# Mutating a minibinder against a Psychromonas repressor protein

The target was a repressor protein from an unclassified Psychromonas, possibly a single domain of it.

Target sequence: MLSIQIFEPSMCCSSGICGADIDPLLLAFSADVKWLSTQNITLERFNLAQQALDFAQTSNVSSFLEKHGVEGLPVLLVNTEIVLKGRYPTRQELASWCALTCSSSEVISPVKSSCCGA

Starting minibinder: NKEQDAIIRLVMILVRAAAESKDRERGIRLIIRIVINSYIQLGGDLRLLYRILRRLRRLRRRNRGKNRALVIVIIRLERILRIIARIFRRAQHQ

Here is the predicted structure of the unmutated complex.
């Protein structure tokens, strides 16, 4: 089972829209998360201010924070391993990680697209 | 309990991070939000707040005359968290 988790810095909201402020990178990432959902892949998002317990109980994330501080966020975990630090992934990177876990899928659609396709 | 222990450890990590940050006030506001949200999430146990305050006092005393930035962050947090604890205590007695 593929596990994709992102531990994000504290923001007004996880959508990338905080009142009048719009962060295009966060909007693009939110769209990519929704795209993964259409591929039956759930990327879990943890906000430091709202999900502090999840940070505290994930030892490699809390150790990362101790070493690099909050400025090192976000961190992205695939199958409990940190694969990306300090920036959000591109759709291509997300697709690549998904392809690694989908290579042996038993539930095969006649369509050649994998969990990484458009 | 184990959840409180984990939150307290995280808070202490963030206190040190705030002292080393270019924007100490942002770090302090983050810590306050985490404490408030964790207090609510863990069932409104004032012992969480009192335990954090004890750890902050101990850390402040160890760093007196040594790490000014850290001491400033701790004093600010102690002041704010004591006010918050009084508010929550009052709400529990209503």
């Amino acid at each position: 089972m593929l596990s994709i988790q992102i531990f994000e810095p504290s923001m007004c909201c996880s959508s990338g829209i905080c009142g009048a402020d719009i962060d295009p990178l966060l909007l693009a990432f939110s769209a990519d998360v929704k795209w993964l959902s259409t591929q039956n892949i759930t990327l879990e998002r943890f906000n430091l201010a709202q999900q502090a317990l999840d940070f505290a109980q994930t030892s490699n994330v809390s150790s990362f924070l101790e070493k690099h501080g909050v400025e090192g966020l976000p961190v992205l975990l695939v199958n409990t391993e940190i694969v990306l630090k300090g920036r959000y992934p591109t759709r291509q990177e997300l697709a690549s990680w998904c392809a690694l876990t989908c290579s042996s899928s038993e539930v095969i659609s006649p369509v050649k697209s994998s969990c990484c396709g458009a | 309990n184990k959840e409180q222990d984990a939150i307290i450890r995280l808070v202490m990590i963030l206190v040190r991070a705030a002292a080393e940050s270019k924007d100490r006030e942002r770090g302090i506001r983050l810590i306050i939000r985490i404490v408030i949200n964790s207090y609510i999430q863990l069932g409104g146990d004032l012992r969480l707040l009192y335990r954090i305050l004890r750890r902050l006092r101990r850390l402040r005393r160890r760093n007196r005359g040594k790490n000014r930035a850290l001491v400033i962050v701790i004093i600010r947090l102690e002041r704010i968290l004591r006010i918050i604890a009084r508010i929550f205590r009052r709400a529990q007695h209503q």

All structures and effects on binding described here were computed, and none was tested experimentally.

Step 1. The mutation L10Q replaced a leucine in the binder's first helix that lay against the target's A52 and A56. Predicted affinity was far lower, and the starting design remained the incumbent. The variant could not be placed reliably on the target, probably because a polar amide is poorly suited to covering two alanine methyl groups.

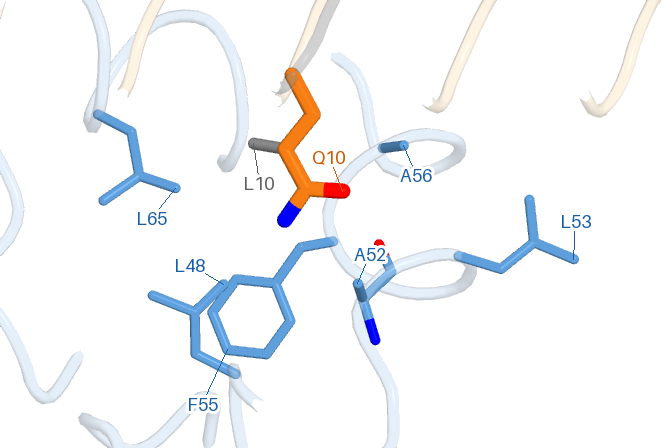
L10Q overlaid on the earlier pose near target A52 and A56, with the old side chain gray, the new one orange and target residues blue. Throughout, dashed lines are the polar contacts of just the one model drawn; the text follows the consensus of the predictions, so the two can differ.

Step 2. A17L enlarged a first-helix alanine that only grazed the target's G69. The modelled interface improved, and the variant became the incumbent. The leucine settled against G69, although binder I13 lost contact with target L65. Glycine leaves its backbone exposed, and the longer side chain presumably covered that surface better.

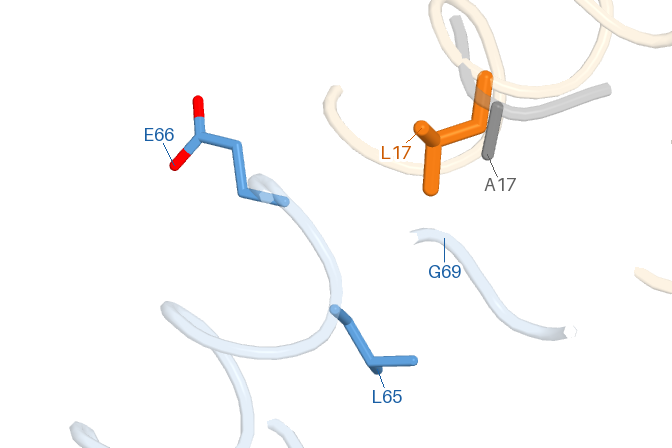
A17L beside target L65, E66 and G69.

Step 3. E3F, L30P and N37M came together. E3 had rested on target L53, while in the second helix L30 contacted target L48 and A49, and N37 hydrogen-bonded to the A49 backbone. A large predicted loss followed, with no dependable binding geometry. Proline may have disrupted the helix, and methionine cannot replace the asparagine's hydrogen bond, but neither effect was isolated.

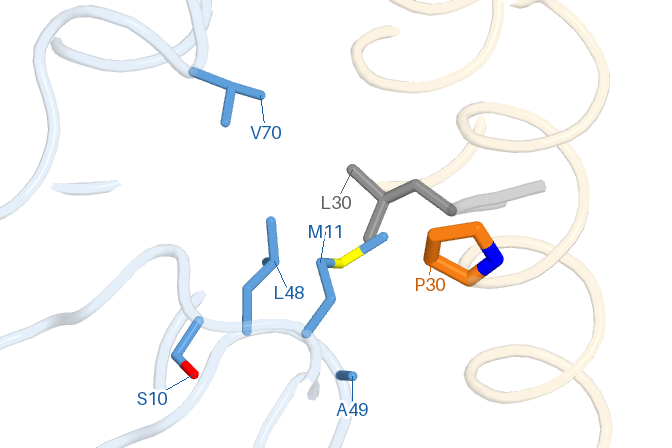
L30P near target S10, L48 and A49.

Step 4. I13Y and I34L changed isoleucines that lay against target E66 and against target L48 and A52, respectively. The pair was predicted to impair binding severely, leaving the binder's position uncertain. Tyrosine may have been too bulky, or leucine's different branching may have spoiled a close fit.

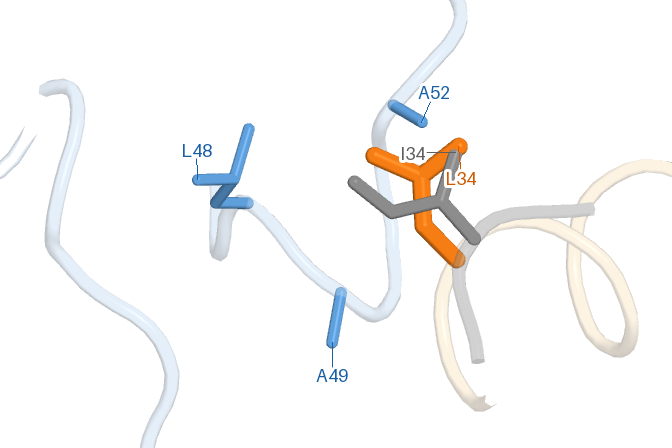
I34L beside target L48, A49 and A52.

Step 5. A6M and L30M put methionines where A6 had touched target A56 and L30 had touched target L48 and A49. The modelled interface deteriorated sharply. M6 met Q57 instead of A56, and M30 kept L48 but exchanged A49 for S10 and V70. Giving up close contacts with the two alanines may have cost more than the new ones returned.

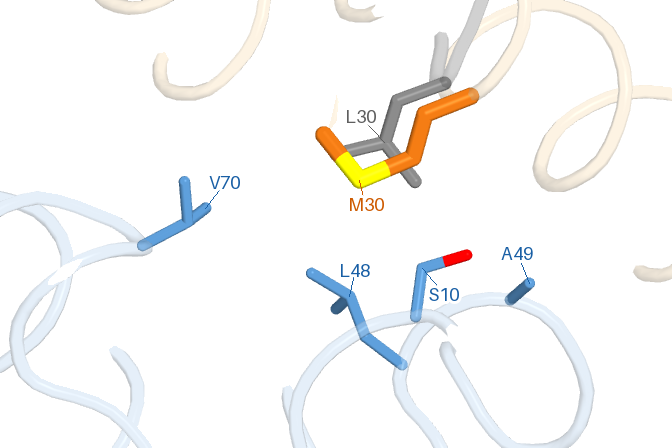
L30M among target S10, L48, A49 and V70.

Step 6. E3W, Q41H and L42M all concerned target L53, which E3 leaned on and the second helix's Q41 and L42 brushed. Predicted affinity fell steeply. W3 still lay on L53, M42 still skimmed it, and H41 had no persistent partner. These modest contact changes did not explain so large a loss.

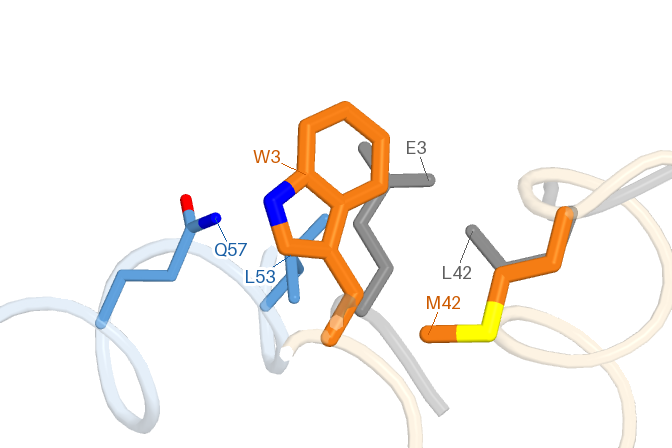
E3W and L42M near target L53 and Q57.

Step 7. R33E reversed the charge of a second-helix residue that, in the incumbent, lightly touched target S10, M11 and A49. Predicted binding was essentially unchanged, and the mutation was not kept. E33 rested on A49, while binder R16 gained a salt bridge to target E66. Charge at position 33 seemed to matter little.

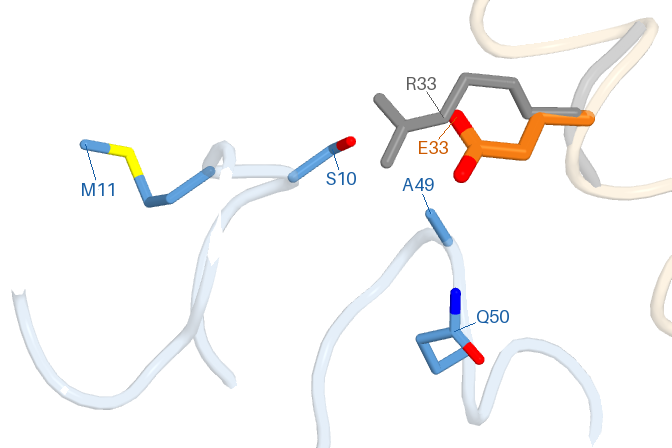
R33E near target S10, M11, A49 and Q50.

Step 8. L10V, L17H and L30W replaced the leucines facing target A52 and A56, G69, and L48 and A49, respectively. Together they were predicted to weaken binding greatly. H17 hydrogen-bonded to the target's E66 backbone, and W30 extended its reach to P9, S10, M11 and V70. However, binder V10 and I34 both lost A52, and binder A6 lost A56. The added contacts apparently could not make up for a looser fit over the alanines.

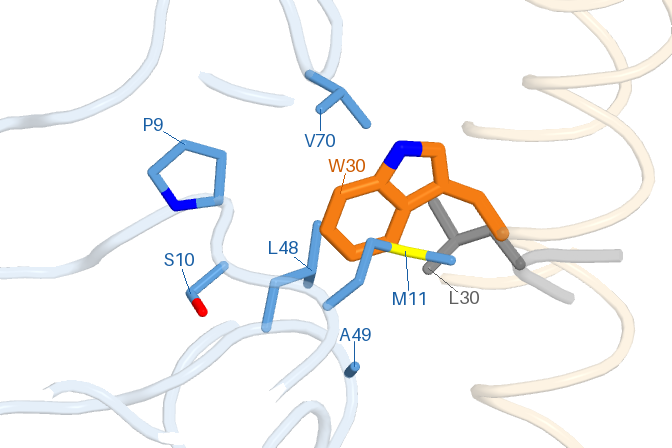
L30W among target P9, S10, M11, L48, A49 and V70.

Step 9. K2R, E3I and I7L altered the start of the first helix. K2 had no lasting target contact, E3 lay on target L53, and I7 touched both A52 and L53. The result was a predicted gain, and all three entered the incumbent. R2 remained free, I3 only skimmed L53 and Q57, and L7 kept just L53. In the second helix, L30 lost target L48, but S38 and L42 closed on L53 and Q41 hydrogen-bonded to the target's Q50 backbone. Better seating of that helix may explain the gain, though no single mutation could be credited.

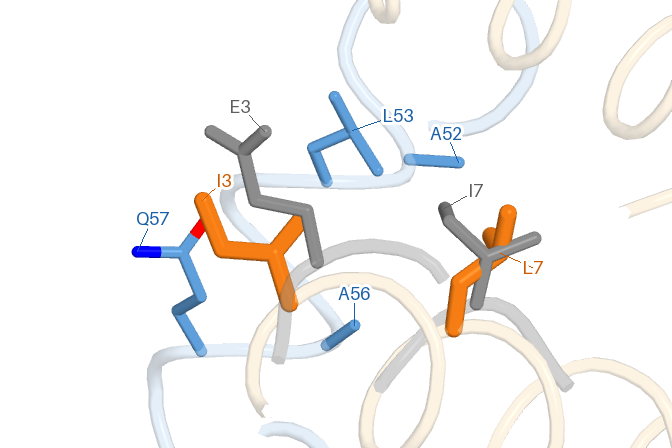
I7L and E3I beside target A52, L53, A56 and Q57.

Step 10. L10F and N37E changed the leucine over target A52 and A56 and the asparagine bonded to the target's A49 backbone. Predicted affinity was lower, so the incumbent stood. F10 kept A56 and reached L48, F55, S62 and L65, but left A52, while E37 merely brushed A49. Glutamate cannot donate a hydrogen bond as asparagine does, which may have masked any benefit from the ring.

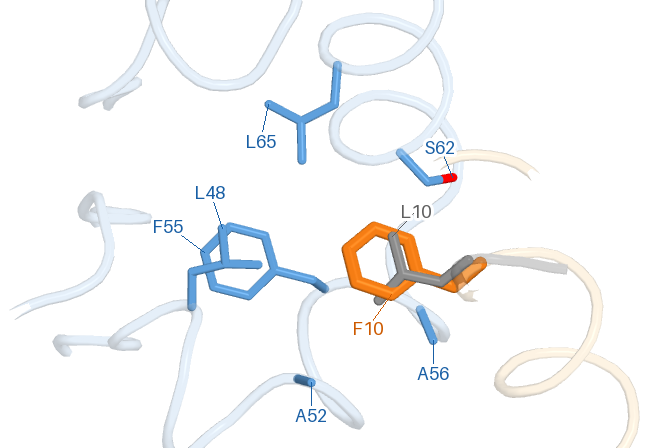
L10F among target L48, A52, F55, A56, S62 and L65.

Step 11. I3A shortened a residue in faint contact with target L53 and Q57, and L30Q replaced the leucine on target A49. The predicted loss was large. A3 kept the faint contacts and Q30 hydrogen-bonded to target S10, but binder L7 and S38 both lost their hold on L53. One exposed hydrogen bond was probably poor compensation for the lost nonpolar contact.

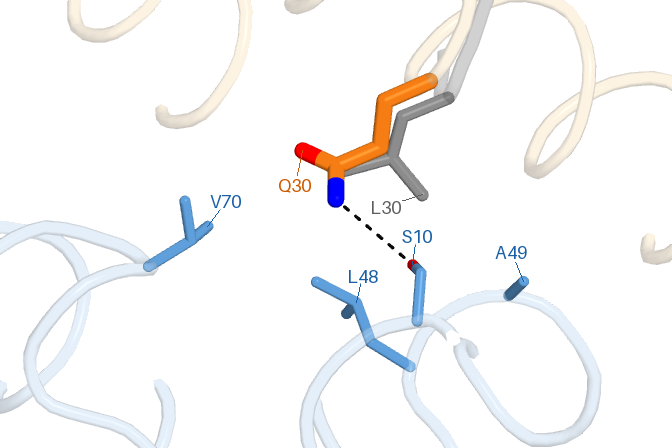
L30Q near target S10, L48, A49 and V70.

Step 12. R16Q and R33Y removed two arginines, the first now salt-bridged to target E66 and the second just reaching target S10 and A49. Predicted affinity stayed about level, and neither was retained. Q16 had no stable partner, whereas Y33 lay against A49 and Q50 and hydrogen-bonded to Q50. Binder N37 lost its backbone hydrogen bond, and I13 gained target S62. The gains and losses may simply have cancelled.

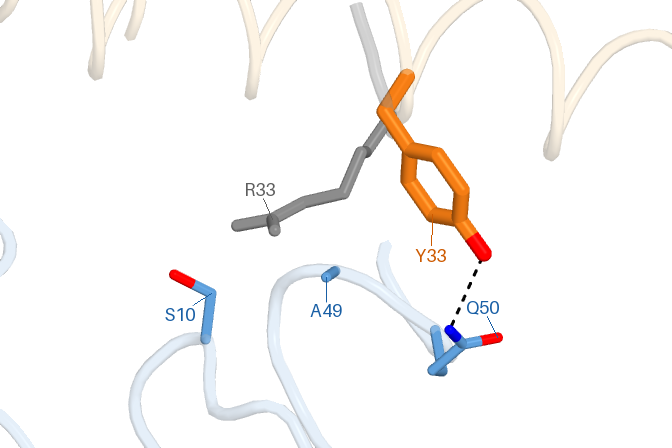
R33Y beside target S10, A49 and Q50.

Step 13. A6Y, L14I and N37L changed the alanine against target A56, a leucine grazing target V70, and the asparagine bonded to the target's A49 backbone. They were predicted to impair binding heavily, and no trustworthy arrangement of the complex emerged. Crowding by tyrosine and removal of the hydrogen-bonding amide were both plausible causes.

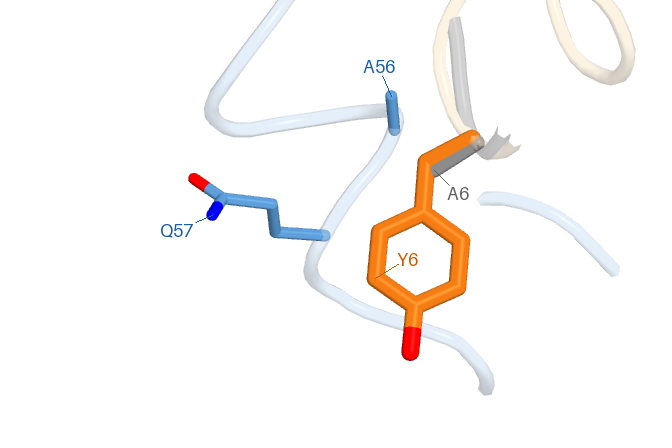
A6Y near target A56 and Q57.

Step 14. I13V, L14E and L17G altered first-helix residues that touched target E66, V70 (only lightly) and G69, respectively. Predicted affinity dropped drastically, and the binding mode was again unresolved. All three reduced nonpolar surface, and glycine may also have destabilized the helix.

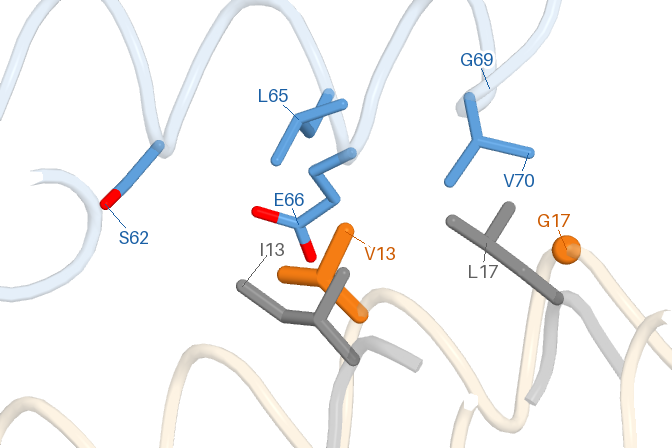
I13V and L17G overlaid on the earlier pose near target L65, E66, G69 and V70.

Step 15. I3R and G44R introduced arginines in place of an isoleucine skimming target L53 and Q57 and a loop glycine with no regular target contact. The pair was predicted to strengthen binding and was carried forward. R3 lay along Q57, and binder L30 regained target L48, while R44 found no steady partner. A long, polar-tipped side chain may suit the edge by Q57, but an indirect contribution from R44 could not be excluded.

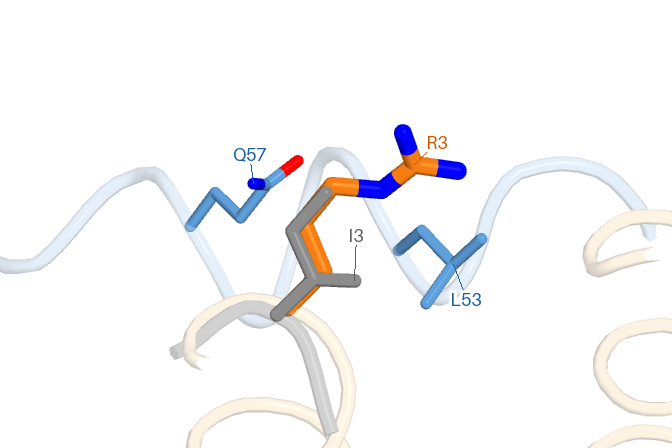
I3R beside target L53 and Q57.

Step 16. R3Y, A6L and L7V changed the residues on target Q57, A56 and L53, respectively. The modelled interface deteriorated, and the incumbent was kept. Y3 touched L53 and Q57, and L6 touched A56 and Q57, but V7 hardly reached L53 and binder L42 lost it. The shorter valine may have loosened the fit, or the larger residue at position 6 may have propped the helices apart.

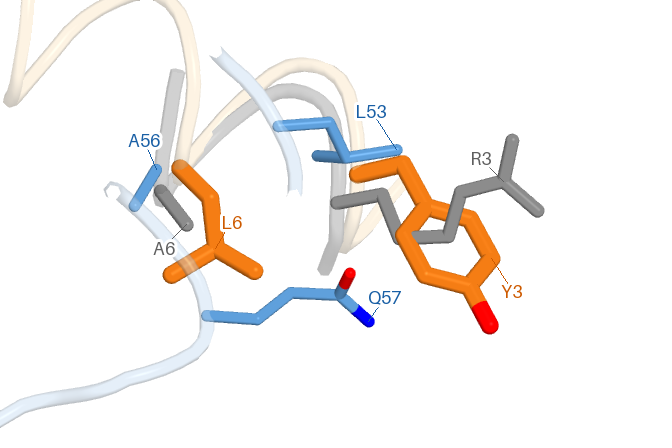
A6L and R3Y near target L53, A56 and Q57.

The best design was that of step 15, carrying K2R, E3R, I7L, A17L and G44R. Its predicted affinity was far higher than the starting design's, and its interface was modelled with confidence.

Final sequence: NRRQDALIRLVMILVRLAAESKDRERGIRLIIRIVINSYIQLGRDLRLLYRILRRLRRLRRRNRGKNRALVIVIIRLERILRIIARIFRRAQHQ

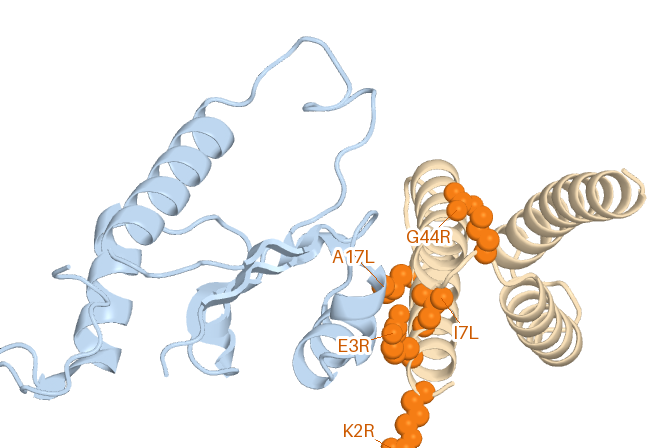
The final complex, with the target pale blue, the binder pale orange and side chains that differ from the start as orange spheres.

The predictions favored close, mostly aliphatic coverage of the target's L48, A49, A52, L53 and A56, supplied by binder A6, L7, L10, L30, I34 and L42. Further along, they favored leucine at binder position 17 over target G69, with I13 beside target E66. Polar contacts bordered this surface: binder N37 and Q41 bonded to the backbones of target A49 and Q50, R3 lay on Q57, and R16 paired with E66. Position 33 tolerated quite different side chains, and the R16 salt bridge appeared replaceable.

The predictions argued against a polar residue at binder position 10, anything larger than alanine at 6, and replacing L30 or N37, although only the first was tested alone. Bulkier side chains that reached more of the target brought no predicted advantage in variants that loosened the fit around its A52, L53 and A56.